The target is bacterial adenosylmethionine decarboxylase.

Target sequence: MGASIQPRTSSAPAAVKAKGFHVILDIAGVPAQVCEDDKGILDLLVRAATEAGTNVINSCRYHFGHNSPPGCTCFVMLDESHISAHSYADLGLLAIDVFTCGDTAESKADVITEIICKWLPDVDIRVSRLPRFVLPPGGA

Starting minibinder sequence: MSSLSPAEEEAARRIARFYANRLARLGKEYGGSLSASQISRIRVKYHQLRAEGRRRLRSGEMSLAEFEARMEELLEEAERDFRELAAQ

Co-folded model of the target and the binder:
């Protein structure tokens, strides 16, 4: 133990608070008709964002053309955040990412995630939560 | 992808929908005690556990009867989680 200087500094890891928060949803077993419904997917994402208290700035959807695998992509631009979706109708897969910022980033992402999870209760869902820009204590 | 009959698939879908609805109602009962974030964190946990059960049902690791029992068990656990968090 020695004369350890009780490094009062080490108990205050000046770790920079995360600057954003990501939730990744991998959804499987999605009916092909749902995967191709770009309007329905976009409407879900906009509703989820609105219910979570995020501010929707703009949104868009695109149903893939005949030179692409069947599916769609959707994007919701939020004030300092976003939600995106990409579906693979031939595989029944729907990939969604939720990126939020600010002091309430994690809670907004959690609310959005919950709304998406309850939308299709008979699908397989994997949720990965990723704090962004978490820096090591004391230096970064 | 499943060995379940069409009738069994429909029953599994009904069980999963009932679970999601009960989880939603349960969380609303705590809306005066817990923040929306706290409620959502618990609900997301139990949605992932539902998905795990559904995957095991689809793979044959779990029978339909076992799946239904597991969903009921998870709802009881969810209520306990809500109650314990609200008591803090």

Every structure and effect on binding described here comes from computation, not from an experiment.

## Design 1: Q48A

Is Q48A likely to harm binding? Yes, it is predicted to be very harmful. Gln48, in the binder's second helix, rests against the target's strand residue Val127 and hydrogen-bonds to its backbone. With alanine, the binder cannot be placed reliably on the target, perhaps because a methyl group is too short to reach that strand. The starting design remains the parent sequence, the best so far and the basis for the next mutation.

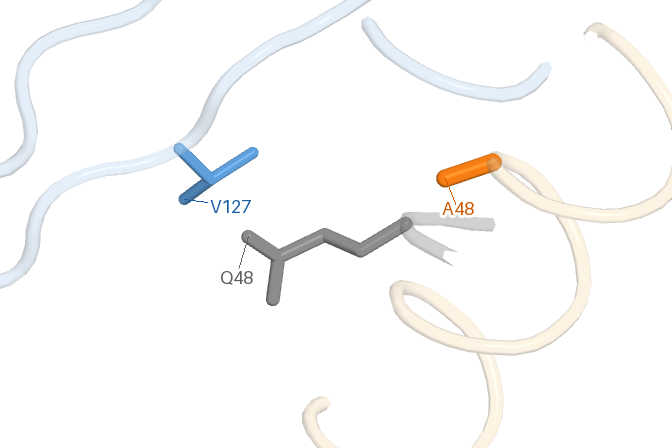
Q48A beside target Val127, with the old side chain in gray, the new one in orange and target residues in blue. Dashes in these pictures mark polar contacts in a single prediction; only those that persist from model to model count as bonds in the text.

## Design 2: V44P

With V44P, would the binder hold the target more firmly? No, far less firmly, by prediction. Binder Val44 lies against Thr113 and Glu114 of a target helix, and no dependable complex emerges with proline. Lacking a backbone NH, proline probably distorts the second helix in the middle of its binding face. The parent sequence stays.

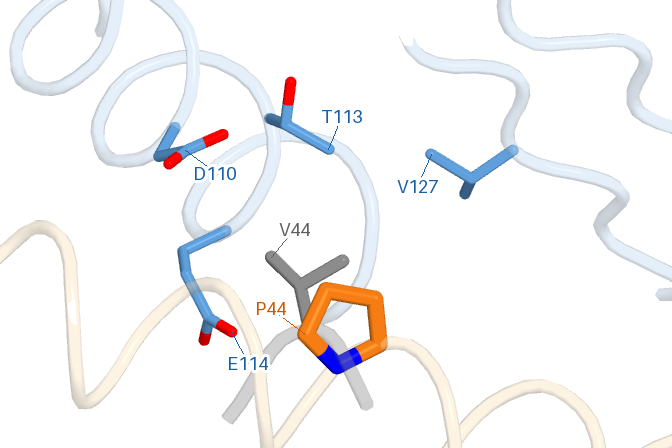
V44P with target Asp110, Thr113, Glu114 and Val127.

## Design 3: M62L

Is M62L something I'd regret ordering? No, predicted binding improves. Neither methionine nor leucine at this binder loop position keeps steady contact with the target. Elsewhere, binder Val44 gains contact with target Val127, so the effect may be indirect, though the contacts do not show how. M62L joins the parent sequence.

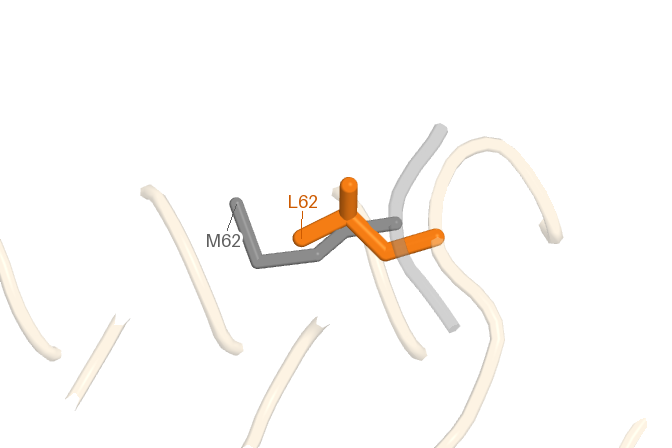
M62L, with no target residue near enough to be drawn.

## Design 4: H47S

Is H47S likely to be detrimental? Yes, the model points to a large loss. His47, in the binder's second helix, leans on the target's helical Cys117 and Lys118. Serine leaves the binding arrangement uncertain, plausibly because it cannot cover the surface that the imidazole ring does. His47 is kept.

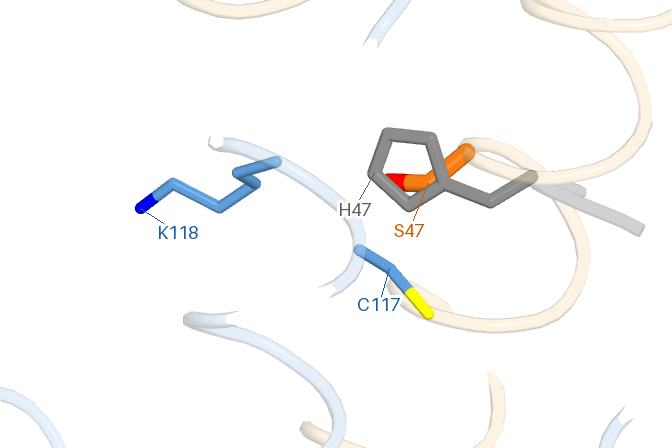
H47S with target Cys117 and Lys118.

## Design 5: V44I and Q48E

Had V44I and Q48E been made together, would the grip be tighter? Yes, it is computed to be tighter. Binder Ile44 keeps valine's contacts with target Thr113, Glu114 and Val127, and trades Cys117 for Asp110. Binder Glu48 retains glutamine's packing and modelled backbone hydrogen bond at Val127, while binder Ser40 loses its hydrogen bond to Glu114.

Isoleucine's extra carbon may fill the space between the target's helix and strand better, but neither mutation is tested alone, so neither can take the credit. Both enter the parent sequence.

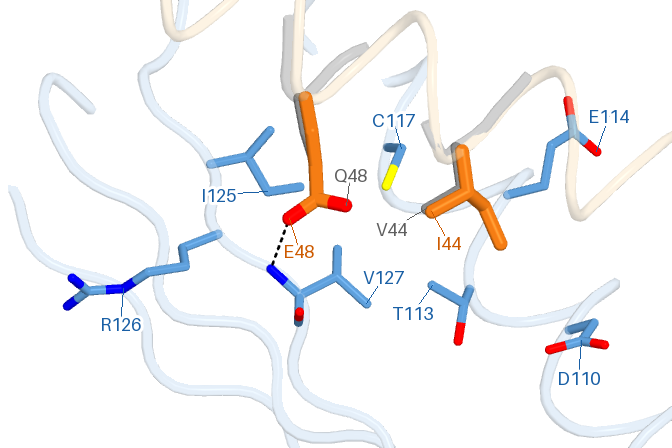
V44I and Q48E with target Asp110, Thr113, Glu114, Cys117 and Val127.

## Design 6: R17Q and I44L

Would I regret ordering R17Q with I44L? Probably, as predicted binding gets much worse. Arg17, in the binder's first helix, contacts target Pro121, which glutamine only grazes. Binder Leu44 keeps Thr113 but loses isoleucine's contacts with target Asp110, Glu114 and Val127. Binder Ser37, Ser40 and Arg41 also let go of Asp110, although Arg55 gains contact with target Arg126.

Leucine branches farther from the backbone than isoleucine and may fit poorly here, but R17Q could share the blame. Neither mutation is kept.

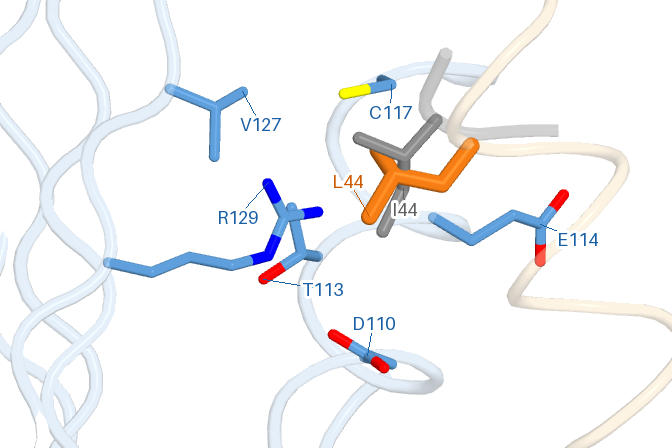
I44L with target Asp110, Thr113, Glu114 and Val127.

## Design 7: S40A

Is S40A likely to hurt binding? No, it is predicted to be about neutral. Ser40, in the binder's second helix, sits against target Asp110, Val111 and Glu114, and alanine keeps all but Val111. The hydroxyl has already lost its hydrogen bond to Glu114, which may be why removing it costs little. The parent sequence keeps serine.

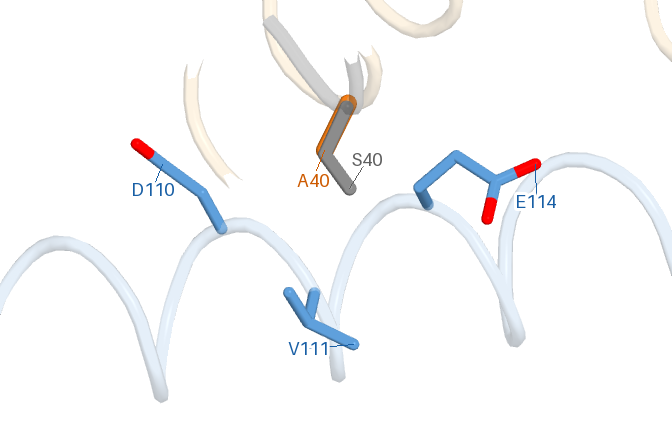
S40A with target Asp110, Val111 and Glu114.

## Design 8: S37G

Would S37G give the binder a firmer hold? Yes, a firmer one is expected. Ser37, early in the binder's second helix, touches target Ser107 and hydrogen-bonds to Asp110. Glycine instead forms a hydrogen bond to Ser107 through its own backbone, while binder Arg17 loses contact with target Pro121. Removing the side chain may let the helices approach more closely here. S37G is carried forward.

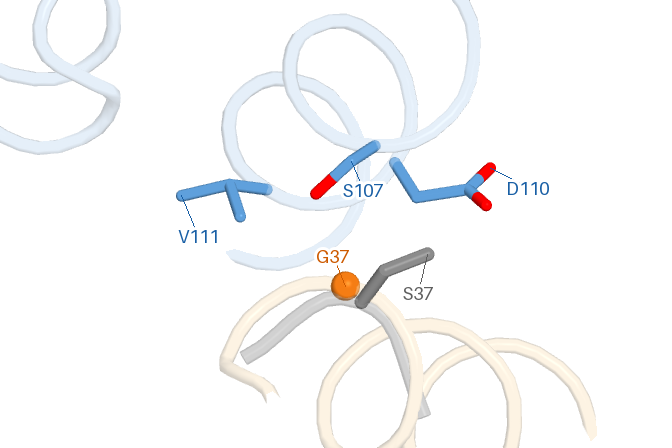
S37G with target Ser107, Asp110 and Val111.

## Design 9: R55S

Is R55S an order I'd come to regret? Probably, since modelled binding falls sharply. Arg55, in the binder's second helix, lies along target Asp124 and forms a salt bridge with it, despite the like charge of target Arg126 nearby. Serine hardly reaches Asp124.

Binder Arg58 takes up a salt bridge to Asp124, and binder Arg50 moves a hydrogen bond from the backbone of target Val123 to that of Cys117. These shifts apparently cannot make up for the loss. Arg55 stays.

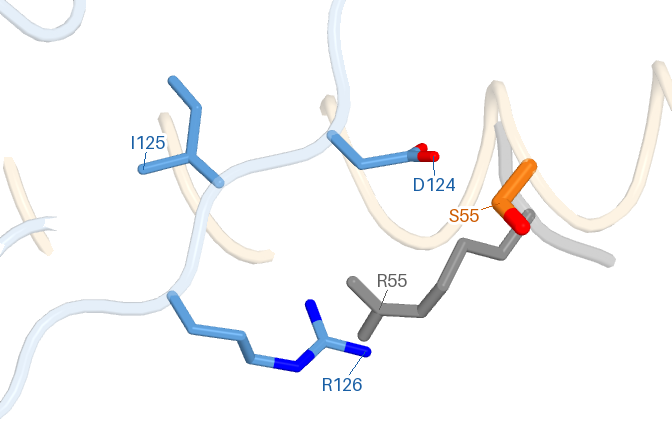
R55S with target Asp124, Ile125 and Arg126.

## Design 10: R41W and R50H

Are R41W and R50H together likely to be harmful? Yes, severely so in the prediction. In the binder's second helix, Arg41 contacts target Asp110 and Arg129, while Arg50 rests on target Pro121 and hydrogen-bonds to the backbones of Pro121 and Val123.

The double mutant has no trustworthy placement on the target. Tryptophan may be too bulky for its charged surroundings, or histidine too short to reach the loop's backbone, and this design cannot separate the two. Both arginines remain.

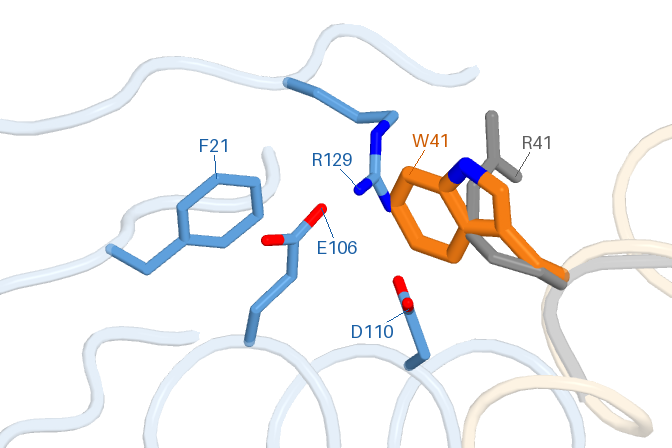
R41W, laid onto the parent sequence's pose, with target Phe21, Glu106, Asp110 and Arg129.

## Design 11: R55K

Had R55K been chosen, would the binder hold on more firmly? No, its computed hold is far weaker. Binder Lys55 still touches target Asp124 but does not form arginine's salt bridge, and binder Arg50 and Arg58 rearrange as they do with R55S. Positive charge alone thus seems insufficient, and the reach and broad hydrogen-bonding tip of arginine probably matter. The parent sequence is unchanged.

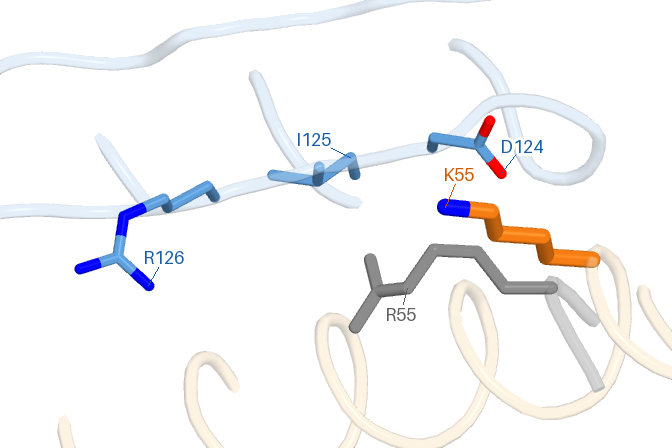
R55K with target Asp124, Ile125 and Arg126.

## Design 12: A12K

Would ordering A12K leave me with regrets? No, it improves predicted binding. Ala12, in the binder's first helix, only brushes the target's loop residue Asp122. Lysine lies against it and forms a salt bridge, so both its length and its charge appear to suit this acidic spot. Binder Ala51 and Arg54 also gain contact with target Ile125 and Val123, respectively. A12K joins the parent sequence.

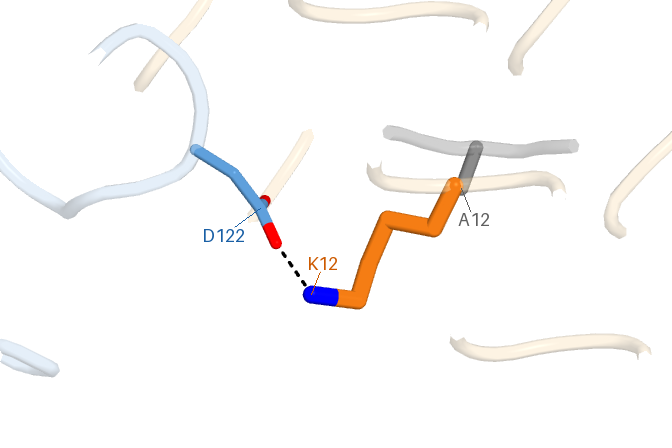
A12K with target Asp122.

## Design 13: R13M and R54D

Is combining R13M and R54D likely to damage binding? Yes, the expected damage is large. Arg13, in the binder's first helix, touches target Asp122. Arg54, in the second, forms a salt bridge with Asp122, hydrogen-bonds to its backbone and also contacts Val123.

With both replaced, the model finds no convincing complex. The pair removes positive charge and puts a carboxylate near Asp122, so repulsion is plausible, though each mutation's share is unknown. Neither is retained.

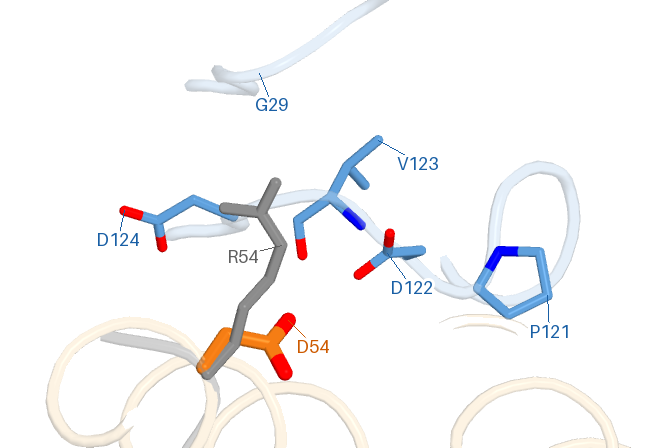
R54D, laid onto the parent sequence's pose, with target Pro121, Asp122, Val123 and Asp124.

## Design 14: E48K

With E48K, would the binder cling more tightly? No, about as tightly as before, by prediction. Binder Lys48 keeps glutamate's contact with target Val127 but loses the backbone hydrogen bond, and binder Arg41 loses its packing against target Asp110 and Arg129. Since glutamine, glutamate and lysine all appear tolerated while alanine does not, length probably matters more here than charge or the hydrogen bond. Glu48 stays in the parent sequence.

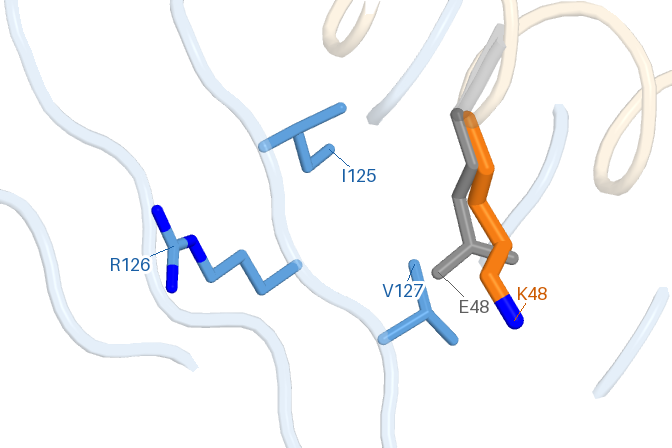
E48K with target Ile125, Arg126 and Val127.

## Design 15: R54Y

Is R54Y something I'd be sorry to have ordered? Probably, because computed binding is far worse. Binder Tyr54 still touches target Asp122 but gives up arginine's salt bridge, backbone hydrogen bond and contact with Val123. Bulk alone apparently cannot replace a charged hydrogen-bond donor at this loop, which also fits the result of the design containing R54D. Arg54 is kept.

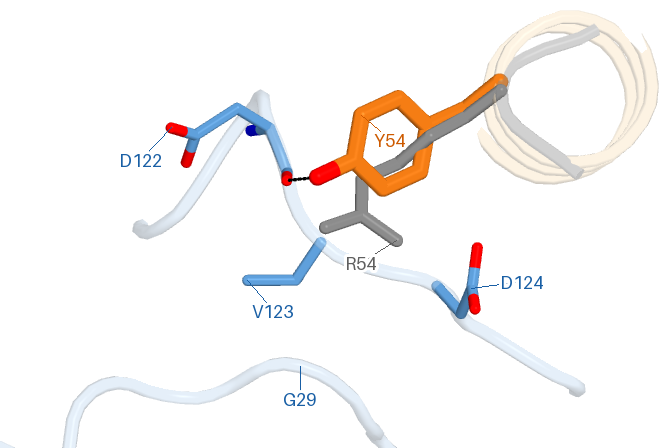
R54Y with target Gly29, Asp122, Val123 and Asp124.

## Design 16: S40A

Now that S37G and A12K are present, is S40A likely to be harmful? No, it is again predicted to be roughly neutral. Binder Ala40 keeps serine's contacts with target Asp110 and Val111 and loses Glu114, which gains a hydrogen bond from binder His47. Either small side chain seems to fit, and serine stays.

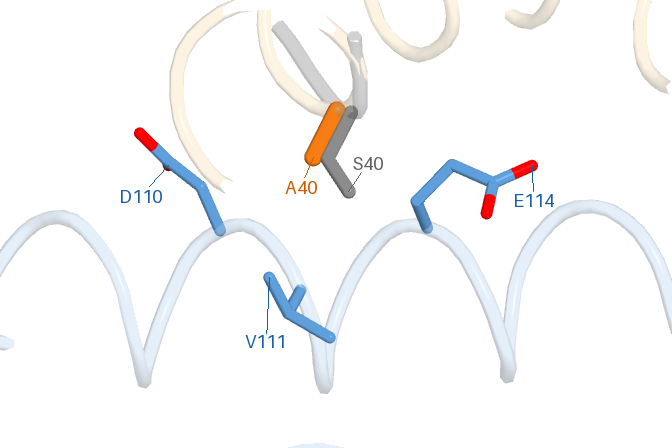
S40A with target Asp110, Val111 and Glu114.

## What the predictions favor

The best design carries A12K, S37G, V44I, Q48E and M62L. It has a confidently modelled interface and is predicted to bind far better than the start.

Final sequence: MSSLSPAEEEAKRRIARFYANRLARLGKEYGGSLSAGQISRIRIKYHELRAEGRRRLRSGELSLAEFEARMEELLEEAERDFRELAAQ

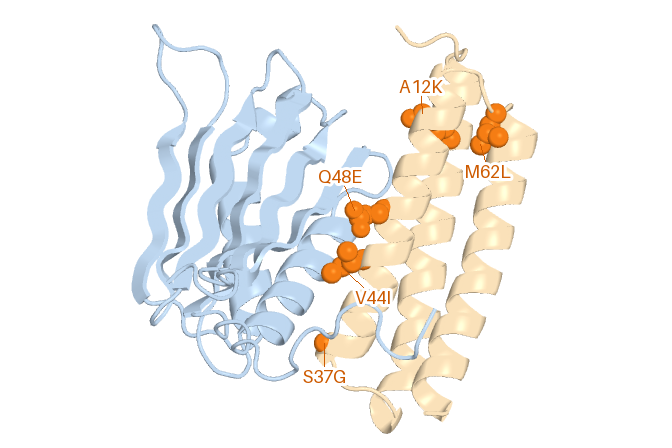
The final complex, with the target in pale blue, the binder in pale orange and side chains that differ from the start as orange spheres.

The binder's second helix carries most of the interface. Against the target's helix, the predictions favor glycine at binder position 37, a small residue at 40 and histidine at 47. Position 44 suits a beta-branched hydrophobic residue between target Thr113 and Val127, and position 48 a side chain long enough to reach Val127.

The target's acidic Asp122 and Asp124 call for positive partners: lysine at binder position 12 and arginine at 54 and 55. Arginines at 13, 17, 41 and 50 are worth keeping, though they are only replaced in double mutants. Leucine is favored at 62, for reasons the contacts leave unclear.

The predictions argue against proline at 44, and possibly leucine there too. They also disfavor small residues at 47 and 48, and giving up the salt bridge of Arg54 or Arg55, even in exchange for lysine at 55.